This site on the transcriptional regulator MraZ asks a binder to do two kinds of chemistry at once. Its mostly helical surface mixes leucines and alanines with glutamates and arginines, so a nanobody must cover nonpolar patches without leaving the neighbouring charges buried and unpaired. Every structure and outcome described here is a model's prediction, plausible but untested by experiment.

The target: MFSGAFRPKVDAKGRLAIPKQYRDQLDRGAVISIGPETVLTIYPKTEWDNLRDVLRSPLTATPEQRELSRAMSALAVPCEFDAQGRVTLSHEQRRLAGIEPESTTVVIGNQTVVEIWAEARWDSYSAGAFSNFTDNVNKVTRSI

The starting nanobody: EVQLVESGGGLVQAGGSLRLSCVASGITSGLYAAAWYRQPPGNERDWVATIYGKNTNYADSVKGRFTVSRDNAKNTLYLQMNSLEPEDTATYYCWDYIRKIWGQGTLVTVSS

The two are predicted to dock like this:
Amino acid sequence: MFSGAFRPKVDAKGRLAIPKQYRDQLDRGAVISIGPETVLTIYPKTEWDNLRDVLRSPLTATPEQRELSRAMSALAVPCEFDAQGRVTLSHEQRRLAGIEPESTTVVIGNQTVVEIWAEARWDSYSAGAFSNFTDNVNKVTRSI
Amino acid sequence: EVQLVESGGGLVQAGGSLRLSCVASGITSGLYAAAWYRQPPGNERDWVATIYGKNTNYADSVKGRFTVSRDNAKNTLYLQMNSLEPEDTATYYCWDYIRKIWGQGTLVTVSS
């Protein structure tokens, strides 16, 4: 189970430190790909296999979900950590995720996966989420 | 066989606009994960813009001037180019991330 948030910097070669507490849960193998919202996501192997099966099922998957599944599968690669606990992000991964050279990222645990965000995208996303939360609370209060 | 065909290039004066198209044939799904690249004369191919589902990302040199979009019904990727500068002169290529194929390119020439 993944939780917490960290703000590591990507180095000039595209390497990014992943917290040990996350890496310890990825020792049975992991896959990195691009999820919805162009978020780089590290999946434990078992979680990747489960997600892929759900997204490919014609009984449960929408056409949009099947297109997403094709994209995620085509862009998926094994997630490997070096001796310093770093993953190397390819040029393609960084361009898709909006991650600039030597920039700060936000690495977060999202229950079953680890997400890697460009800092500006995370800050914009989280600002919008807080705004939507406030509006939703106000709507509920007014209904009473 | 899947093919990408770019069109819409041409000669345009600085400050002008062009809309490039990339039509995908031989596929049933659209260009869900795709990009525009450009190759200026005598230079390497540079990334311009990416579309992935509903999300877009742009190279700094084109932000605010170029817009990538997709029409799924026509299996077509677009690049709207506004406020063109002579430095935008290049052959523009469409790239499909899923199928790992390039188009043949369309030449854009921006004159002063």

Numbering runs sequentially along each chain rather than following an antibody scheme. Each mutant is compared with the parent, meaning the best design at that point.

## Lys100→Arg

Let's begin with Lys100→Arg in CDR3, where the lysine only grazes the target's Ala74 and Leu75. The mutation probably hurts predicted binding, and the parent stays. The model cannot place this mutant reliably, and the lysine's faint contacts do not explain why.

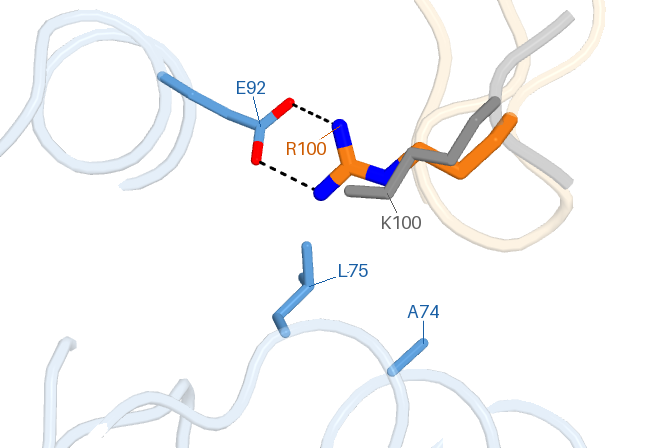
Lys100→Arg near Ala74, Leu75 and Glu92, with the old side chain gray, the new one orange and target residues blue. In every panel, a dashed line is a polar contact in that particular model; the text follows the consensus of the predictions, so the two can differ.

## Asn57→Lys

Asn57 in CDR2 hydrogen-bonds to the target's Arg121 and to the backbone of its Arg95. Once lysine is introduced, the predicted interaction weakens sharply. No dependable pose emerges, likely because a long cation replaces a short, neutral hydrogen-bonding group close to target arginines.

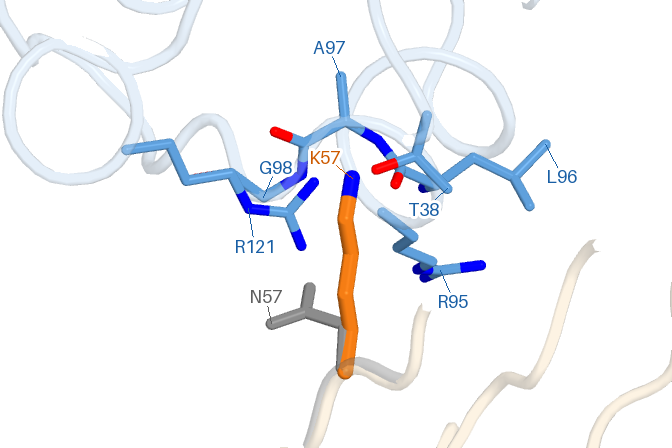
Asn57→Lys overlaid on the parent's pose, near the target's Arg95, Gly98 and Arg121.

## Tyr97→Lys

Tyr97 in CDR3 rests against the target's Leu75, Glu92 and Leu96 and hydrogen-bonds to Glu92. Tyr97→Lys versus the parent in predicted binding: a large advantage to the parent. The mutant's placement is uncertain. Lysine could in principle pair with the glutamate, but it is probably a poor substitute for a ring covering leucines.

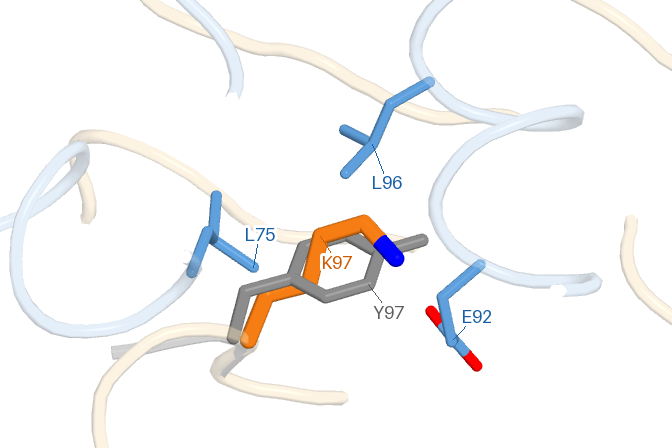
Tyr97→Lys overlaid on the parent's pose, with the target's Leu75, Glu92 and Leu96.

## Lys100→Tyr

Consider Lys100→Tyr, at the position that skims the target's Ala74 and Leu75. It is predicted to hurt binding badly, and the model finds no convincing arrangement. Losing the positive charge or adding a rigid ring could be responsible; the contacts cannot tell us which.

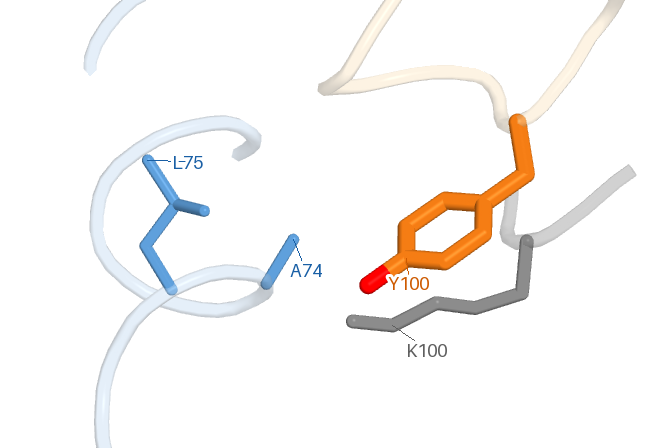
Lys100→Tyr beside the target's Ala74 and Leu75.

## Tyr52→Leu

Tyr52 in CDR2 reaches from the target's strand residues Ile34 and Thr38 to its helical Ala71, Leu75 and Leu96, and hydrogen-bonds to the Ile34 backbone. With leucine in its place, the predicted interaction strengthens greatly, and this mutant becomes the parent.

Leu52 keeps only Ile34, Thr38 and Leu96. Nearby, the binder's Asn57 gains contact with the target's Gly98, while its Asn55 leaves Thr38. Since the gain comes despite a lost hydrogen bond, the tyrosine may be too bulky here, with leucine letting the loop sit more comfortably.

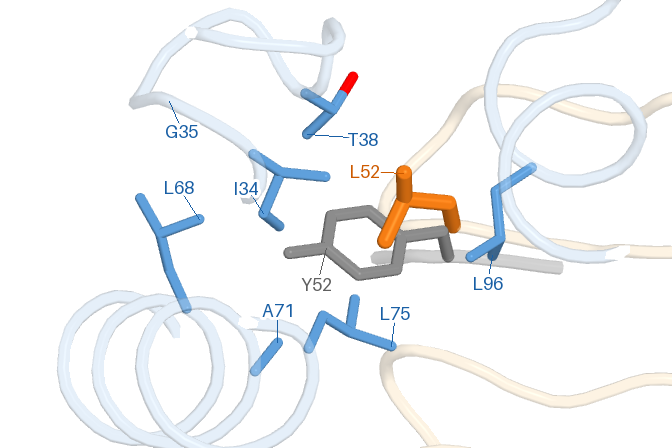
Tyr52→Leu among the target's Ile34, Thr38, Ala71, Leu75 and Leu96.

## Lys100→Arg with Leu52

In the new parent, Lys100 just brushes the target's Ala74. Lys100→Arg against this parent is a tie in predicted binding, so lysine stays. The arginine forms a salt bridge with the target's Glu92, to no evident benefit. The same mutation looked probably harmful earlier, so its effect may depend on the surrounding interface.

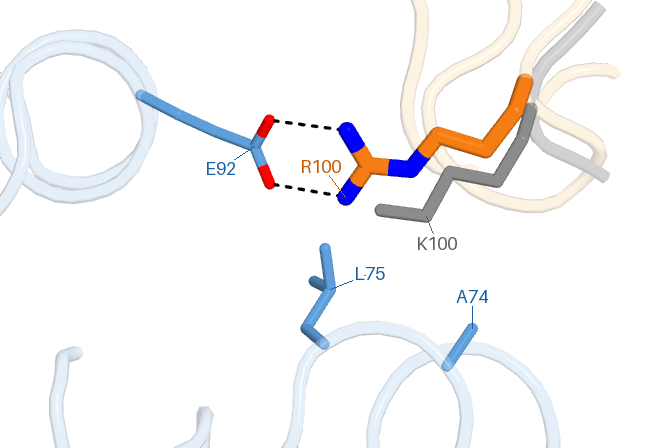
Lys100→Arg with the target's Ala74, Leu75 and Glu92.

## Leu52→Pro

Take Leu52→Pro, which replaces the side chain lying against the target's Ile34, Thr38 and Leu96. It is expected to damage binding severely, and the mutant has no trustworthy pose. Proline lacks leucine's reach and constrains the backbone, so it may both vacate the patch and distort CDR2.

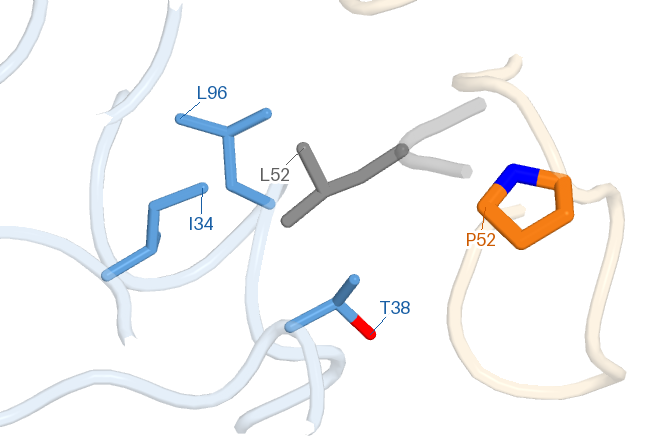
Leu52→Pro overlaid on the parent's pose, facing the target's Ile34, Thr38 and Leu96.

## Tyr32→Leu

Tyr32 in CDR1 lies along a target helix at Glu67, Leu68 and Ala71. Once leucine is introduced, the predicted interaction strengthens, and the mutant, carrying both Leu32 and Leu52, becomes the parent.

Leu32 holds Glu67 and Leu68 but gives up Ala71. The binder's Ser29 now meets the target's Pro63, its Ile98 meets Glu67, and its Thr56 backbone hydrogen-bonds to Arg121, although Asn57 loses a hydrogen bond to the Leu96 backbone. A smaller nonpolar side chain plausibly lets the neighbouring loops settle closer.

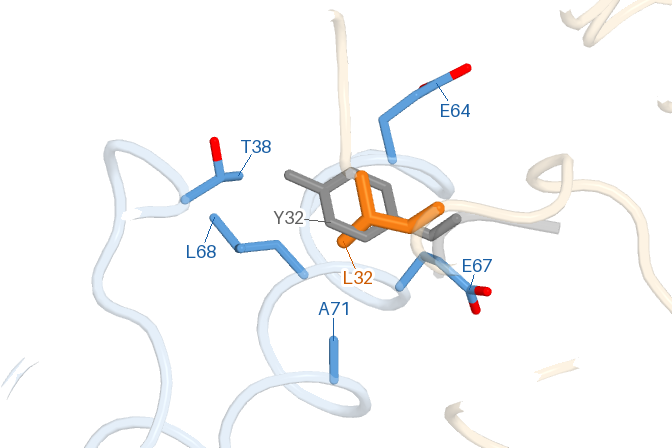
Tyr32→Leu against the target's Glu67, Leu68 and Ala71.

## Ile98→Val

Ile98 in CDR3 contacts the target's Glu67, Arg70, Ala71 and Ala74. Ile98→Val and the parent come out about level in predicted binding, and isoleucine is retained. Valine touches only Arg70 and Ala71, suggesting that a branched nonpolar group at the centre of this patch does most of the work.

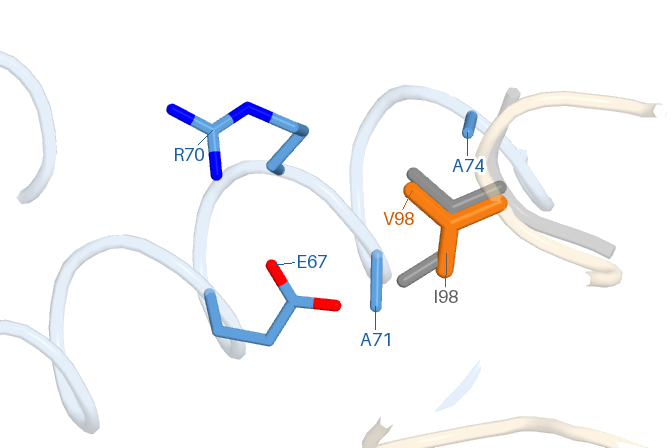
Ile98→Val with the target's Glu67, Arg70, Ala71 and Ala74.

## Trp95→His

Let's look at Trp95→His, at the base of CDR3, where tryptophan makes only marginal contact with the target's Glu92. It is predicted to hurt binding. Histidine has no stable target contact, and the binder's framework Tyr37 loses its hydrogen bond to the target's Arg95. The large ring may matter mainly as a support for neighbouring binder residues.

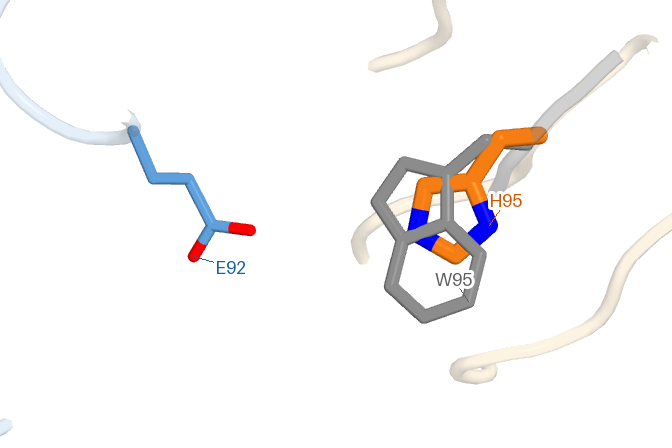
Trp95→His near the target's Glu92.

## Leu32→Ala

Leu32 sits against the target's Glu67 and Leu68. When it becomes alanine, the modelled interaction weakens. Ala32 reaches only Glu67, and the binder's Thr56 loses its backbone hydrogen bond to Arg121. New hydrogen bonds from the binder's Asn55 to Thr38 and Asn57 to the Leu96 backbone do not compensate. The position appears to want something smaller than tyrosine yet long enough to reach Leu68.

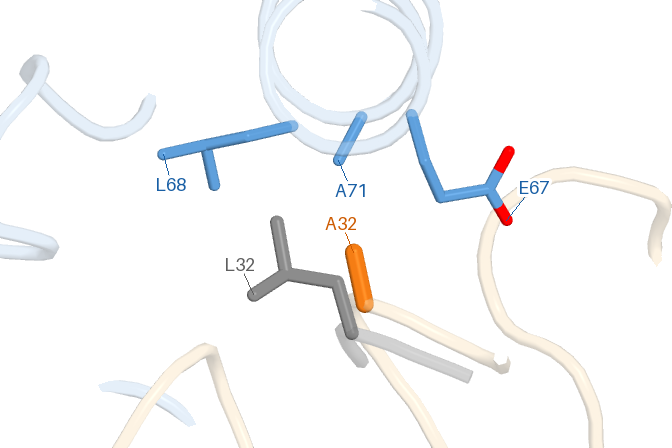
Leu32→Ala beside the target's Glu67, Leu68 and Ala71.

## Thr50→Met

Thr50 in CDR2 nestles against the target's Arg95 and Leu96. Thr50→Met versus the parent in predicted binding: advantage to the parent. Methionine touches the same residues, but the binder's Tyr37 loses its hydrogen bond to Arg95, Asn57 leaves Gly98, and Ile98 leaves Ala74. The longer side chain may wedge the surfaces apart.

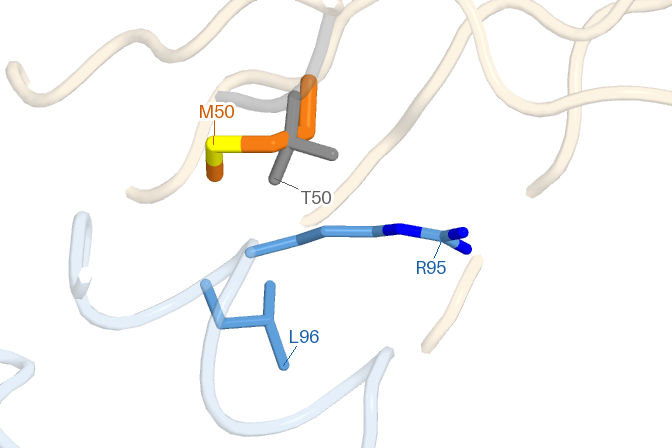
Thr50→Met against the target's Arg95 and Leu96.

## Ile98→Asp

Consider Ile98→Asp, on the patch formed by the target's Glu67, Arg70, Ala71 and Ala74. It is predicted to hurt binding greatly, and the model cannot settle on a pose. Although Arg70 offers an opposite charge, the carboxylate would probably have to shed water against the alanines while sitting near Glu67.

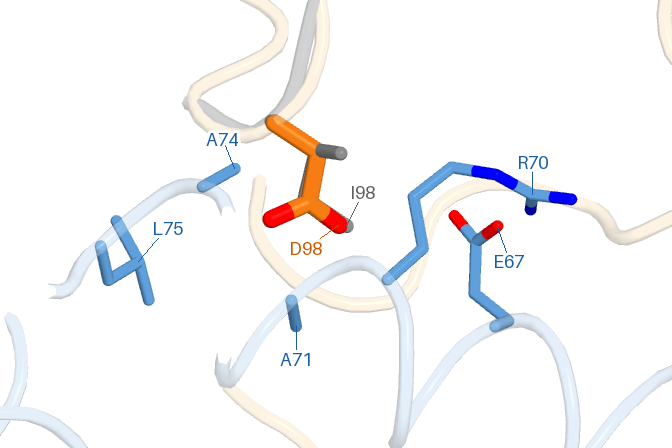
Ile98→Asp overlaid on the parent's pose, near the target's Glu67, Arg70, Ala71 and Ala74.

## Tyr97→Trp

In this parent, Tyr97 leans on the target's Glu92 and Leu96. Once tryptophan is introduced, the predicted interaction weakens. Trp97 keeps those partners and the binder's Asn55 gains a hydrogen bond to Thr38, so the contacts do not explain the decline. The larger ring may simply fit less well.

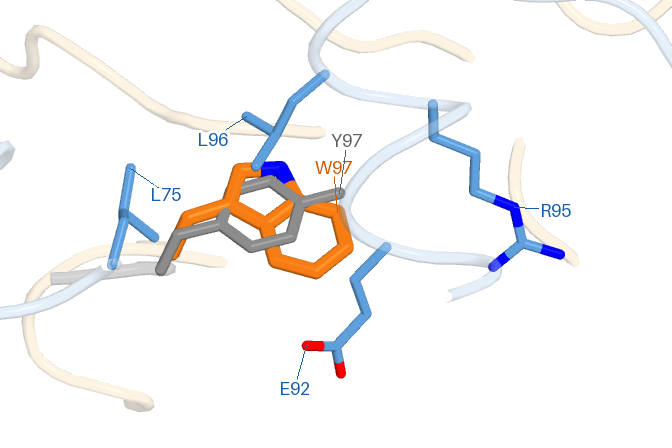
Tyr97→Trp among the target's Leu75, Glu92, Arg95 and Leu96.

## Arg99→Lys

Arg99 in CDR3 forms a salt bridge with the target's Glu67, while lying close to the like charge of the target's Arg70. Comparing Arg99→Lys with the parent, predicted binding favors the parent by a wide margin.

Lys99 makes no lasting target contact, and the binder's Ser29 loses Pro63 and Glu67, including its hydrogen bond to the latter. The binder's own Arg70 pairs with Glu67 instead, and its Asn55 hydrogen-bonds to Thr38, but neither makes up the loss. Charge alone seems insufficient; arginine's reach and broad guanidinium group probably hold this region in place.

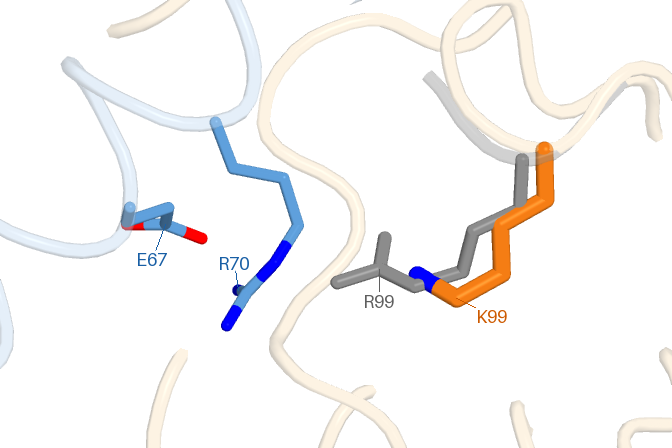
Arg99→Lys with the target's Glu67 and Arg70.

## Thr28→Val

Let's turn to Thr28→Val in CDR1, where threonine scarcely reaches the target's Pro63. Predicted binding is essentially unchanged, and threonine stays. Valine makes fuller contact with the proline, but this spot is likely too peripheral for swapping a hydroxyl for a methyl to matter.

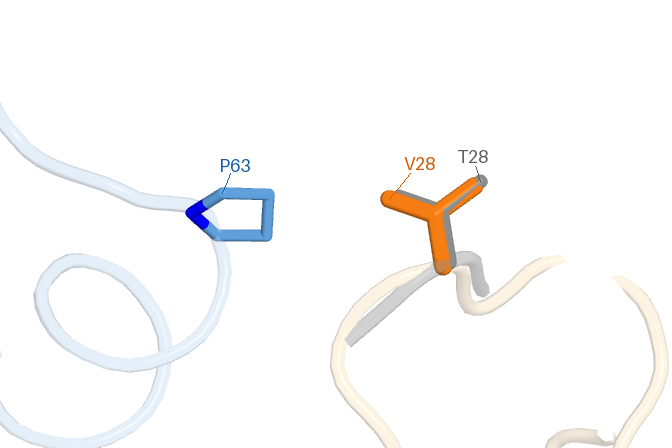
Thr28→Val next to the target's Pro63.

## Ile98→Arg

Ile98 covers the target's Ala71 and Ala74, between Glu67 and Arg70. With arginine there, the predicted interaction weakens drastically, and no reliable pose remains. Valine is tolerated while aspartate and arginine are not, which suggests that the patch wants a compact nonpolar group despite its charged rim.

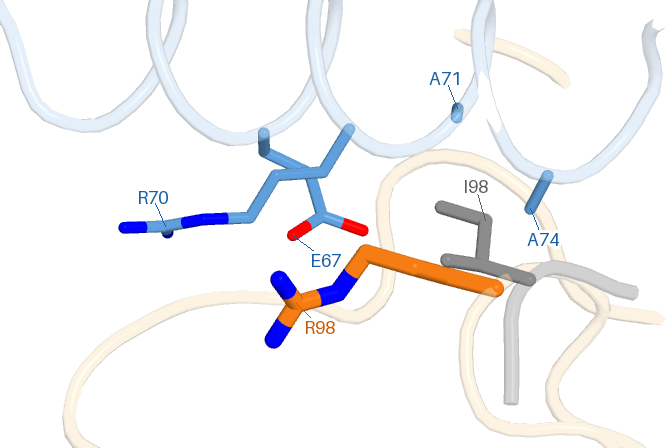
Ile98→Arg amid the target's Glu67, Arg70, Ala71 and Ala74.

## Leu52→Ile

Leu52 contacts the target's Ile34, Thr38 and Leu96. Leu52→Ile versus the parent in predicted binding: a large advantage to the parent. Isoleucine touches the same residues, but the target's Arg95 loses its hydrogen bond with the binder's Tyr37 and its contact with Thr50. Branching nearer the backbone may shift CDR2, so shape seems to matter as much as hydrophobicity.

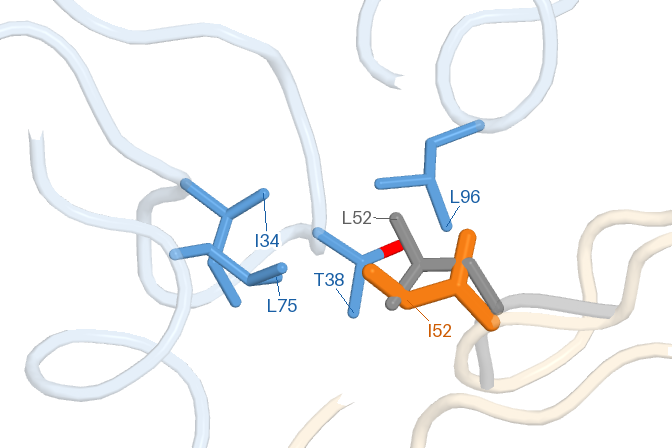
Leu52→Ile with the target's Ile34, Thr38, Leu75 and Leu96.

## What MraZ asks of a binder

The best design carries Tyr32→Leu and Tyr52→Leu. It is predicted to bind far better than the starting nanobody, with a confidently modelled interface.

Its sequence: EVQLVESGGGLVQAGGSLRLSCVASGITSGLLAAAWYRQPPGNERDWVATILGKNTNYADSVKGRFTVSRDNAKNTLYLQMNSLEPEDTATYYCWDYIRKIWGQGTLVTVSS

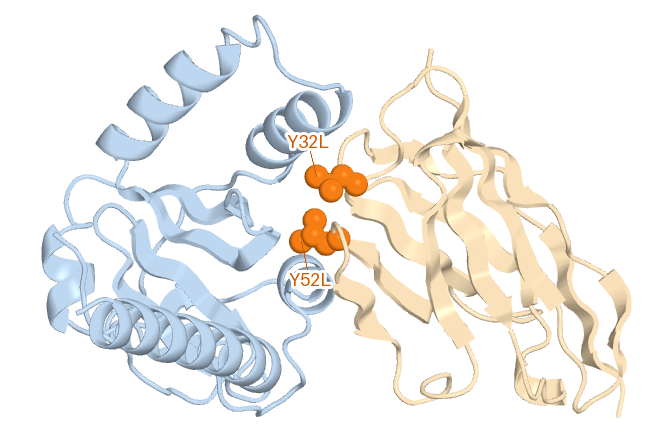
The final complex, with the target pale blue, the binder pale orange and the side chains that differ from the start shown as orange spheres.

The predictions favor closely fitted nonpolar side chains over the largest possible contact area. Binder position 52 wants leucine against the target's Ile34, Thr38 and Leu96, and position 32 wants leucine against Glu67 and Leu68. Position 98 takes isoleucine or valine over Ala71, while position 97 prefers tyrosine against Glu92 and Leu96. Threonine at 50 and tryptophan at 95 appear to help preserve the hydrogen bond from the binder's Tyr37 to the target's Arg95.

Among polar residues, the predictions favor arginine at binder position 99, paired with the target's Glu67, and asparagine over lysine at 57. Position 100 accepts lysine or, alongside Leu52, arginine, each able to pair with Glu92. Position 28 tolerates threonine or valine.

They argue against charge of either sign at 98, lysine at 97 or 99, tyrosine at 100, extra bulk at 50 or 97, and trimming 32 to alanine. Even conservative swaps deserve caution: isoleucine at 52 keeps all of leucine's partners and is still predicted to bind far worse.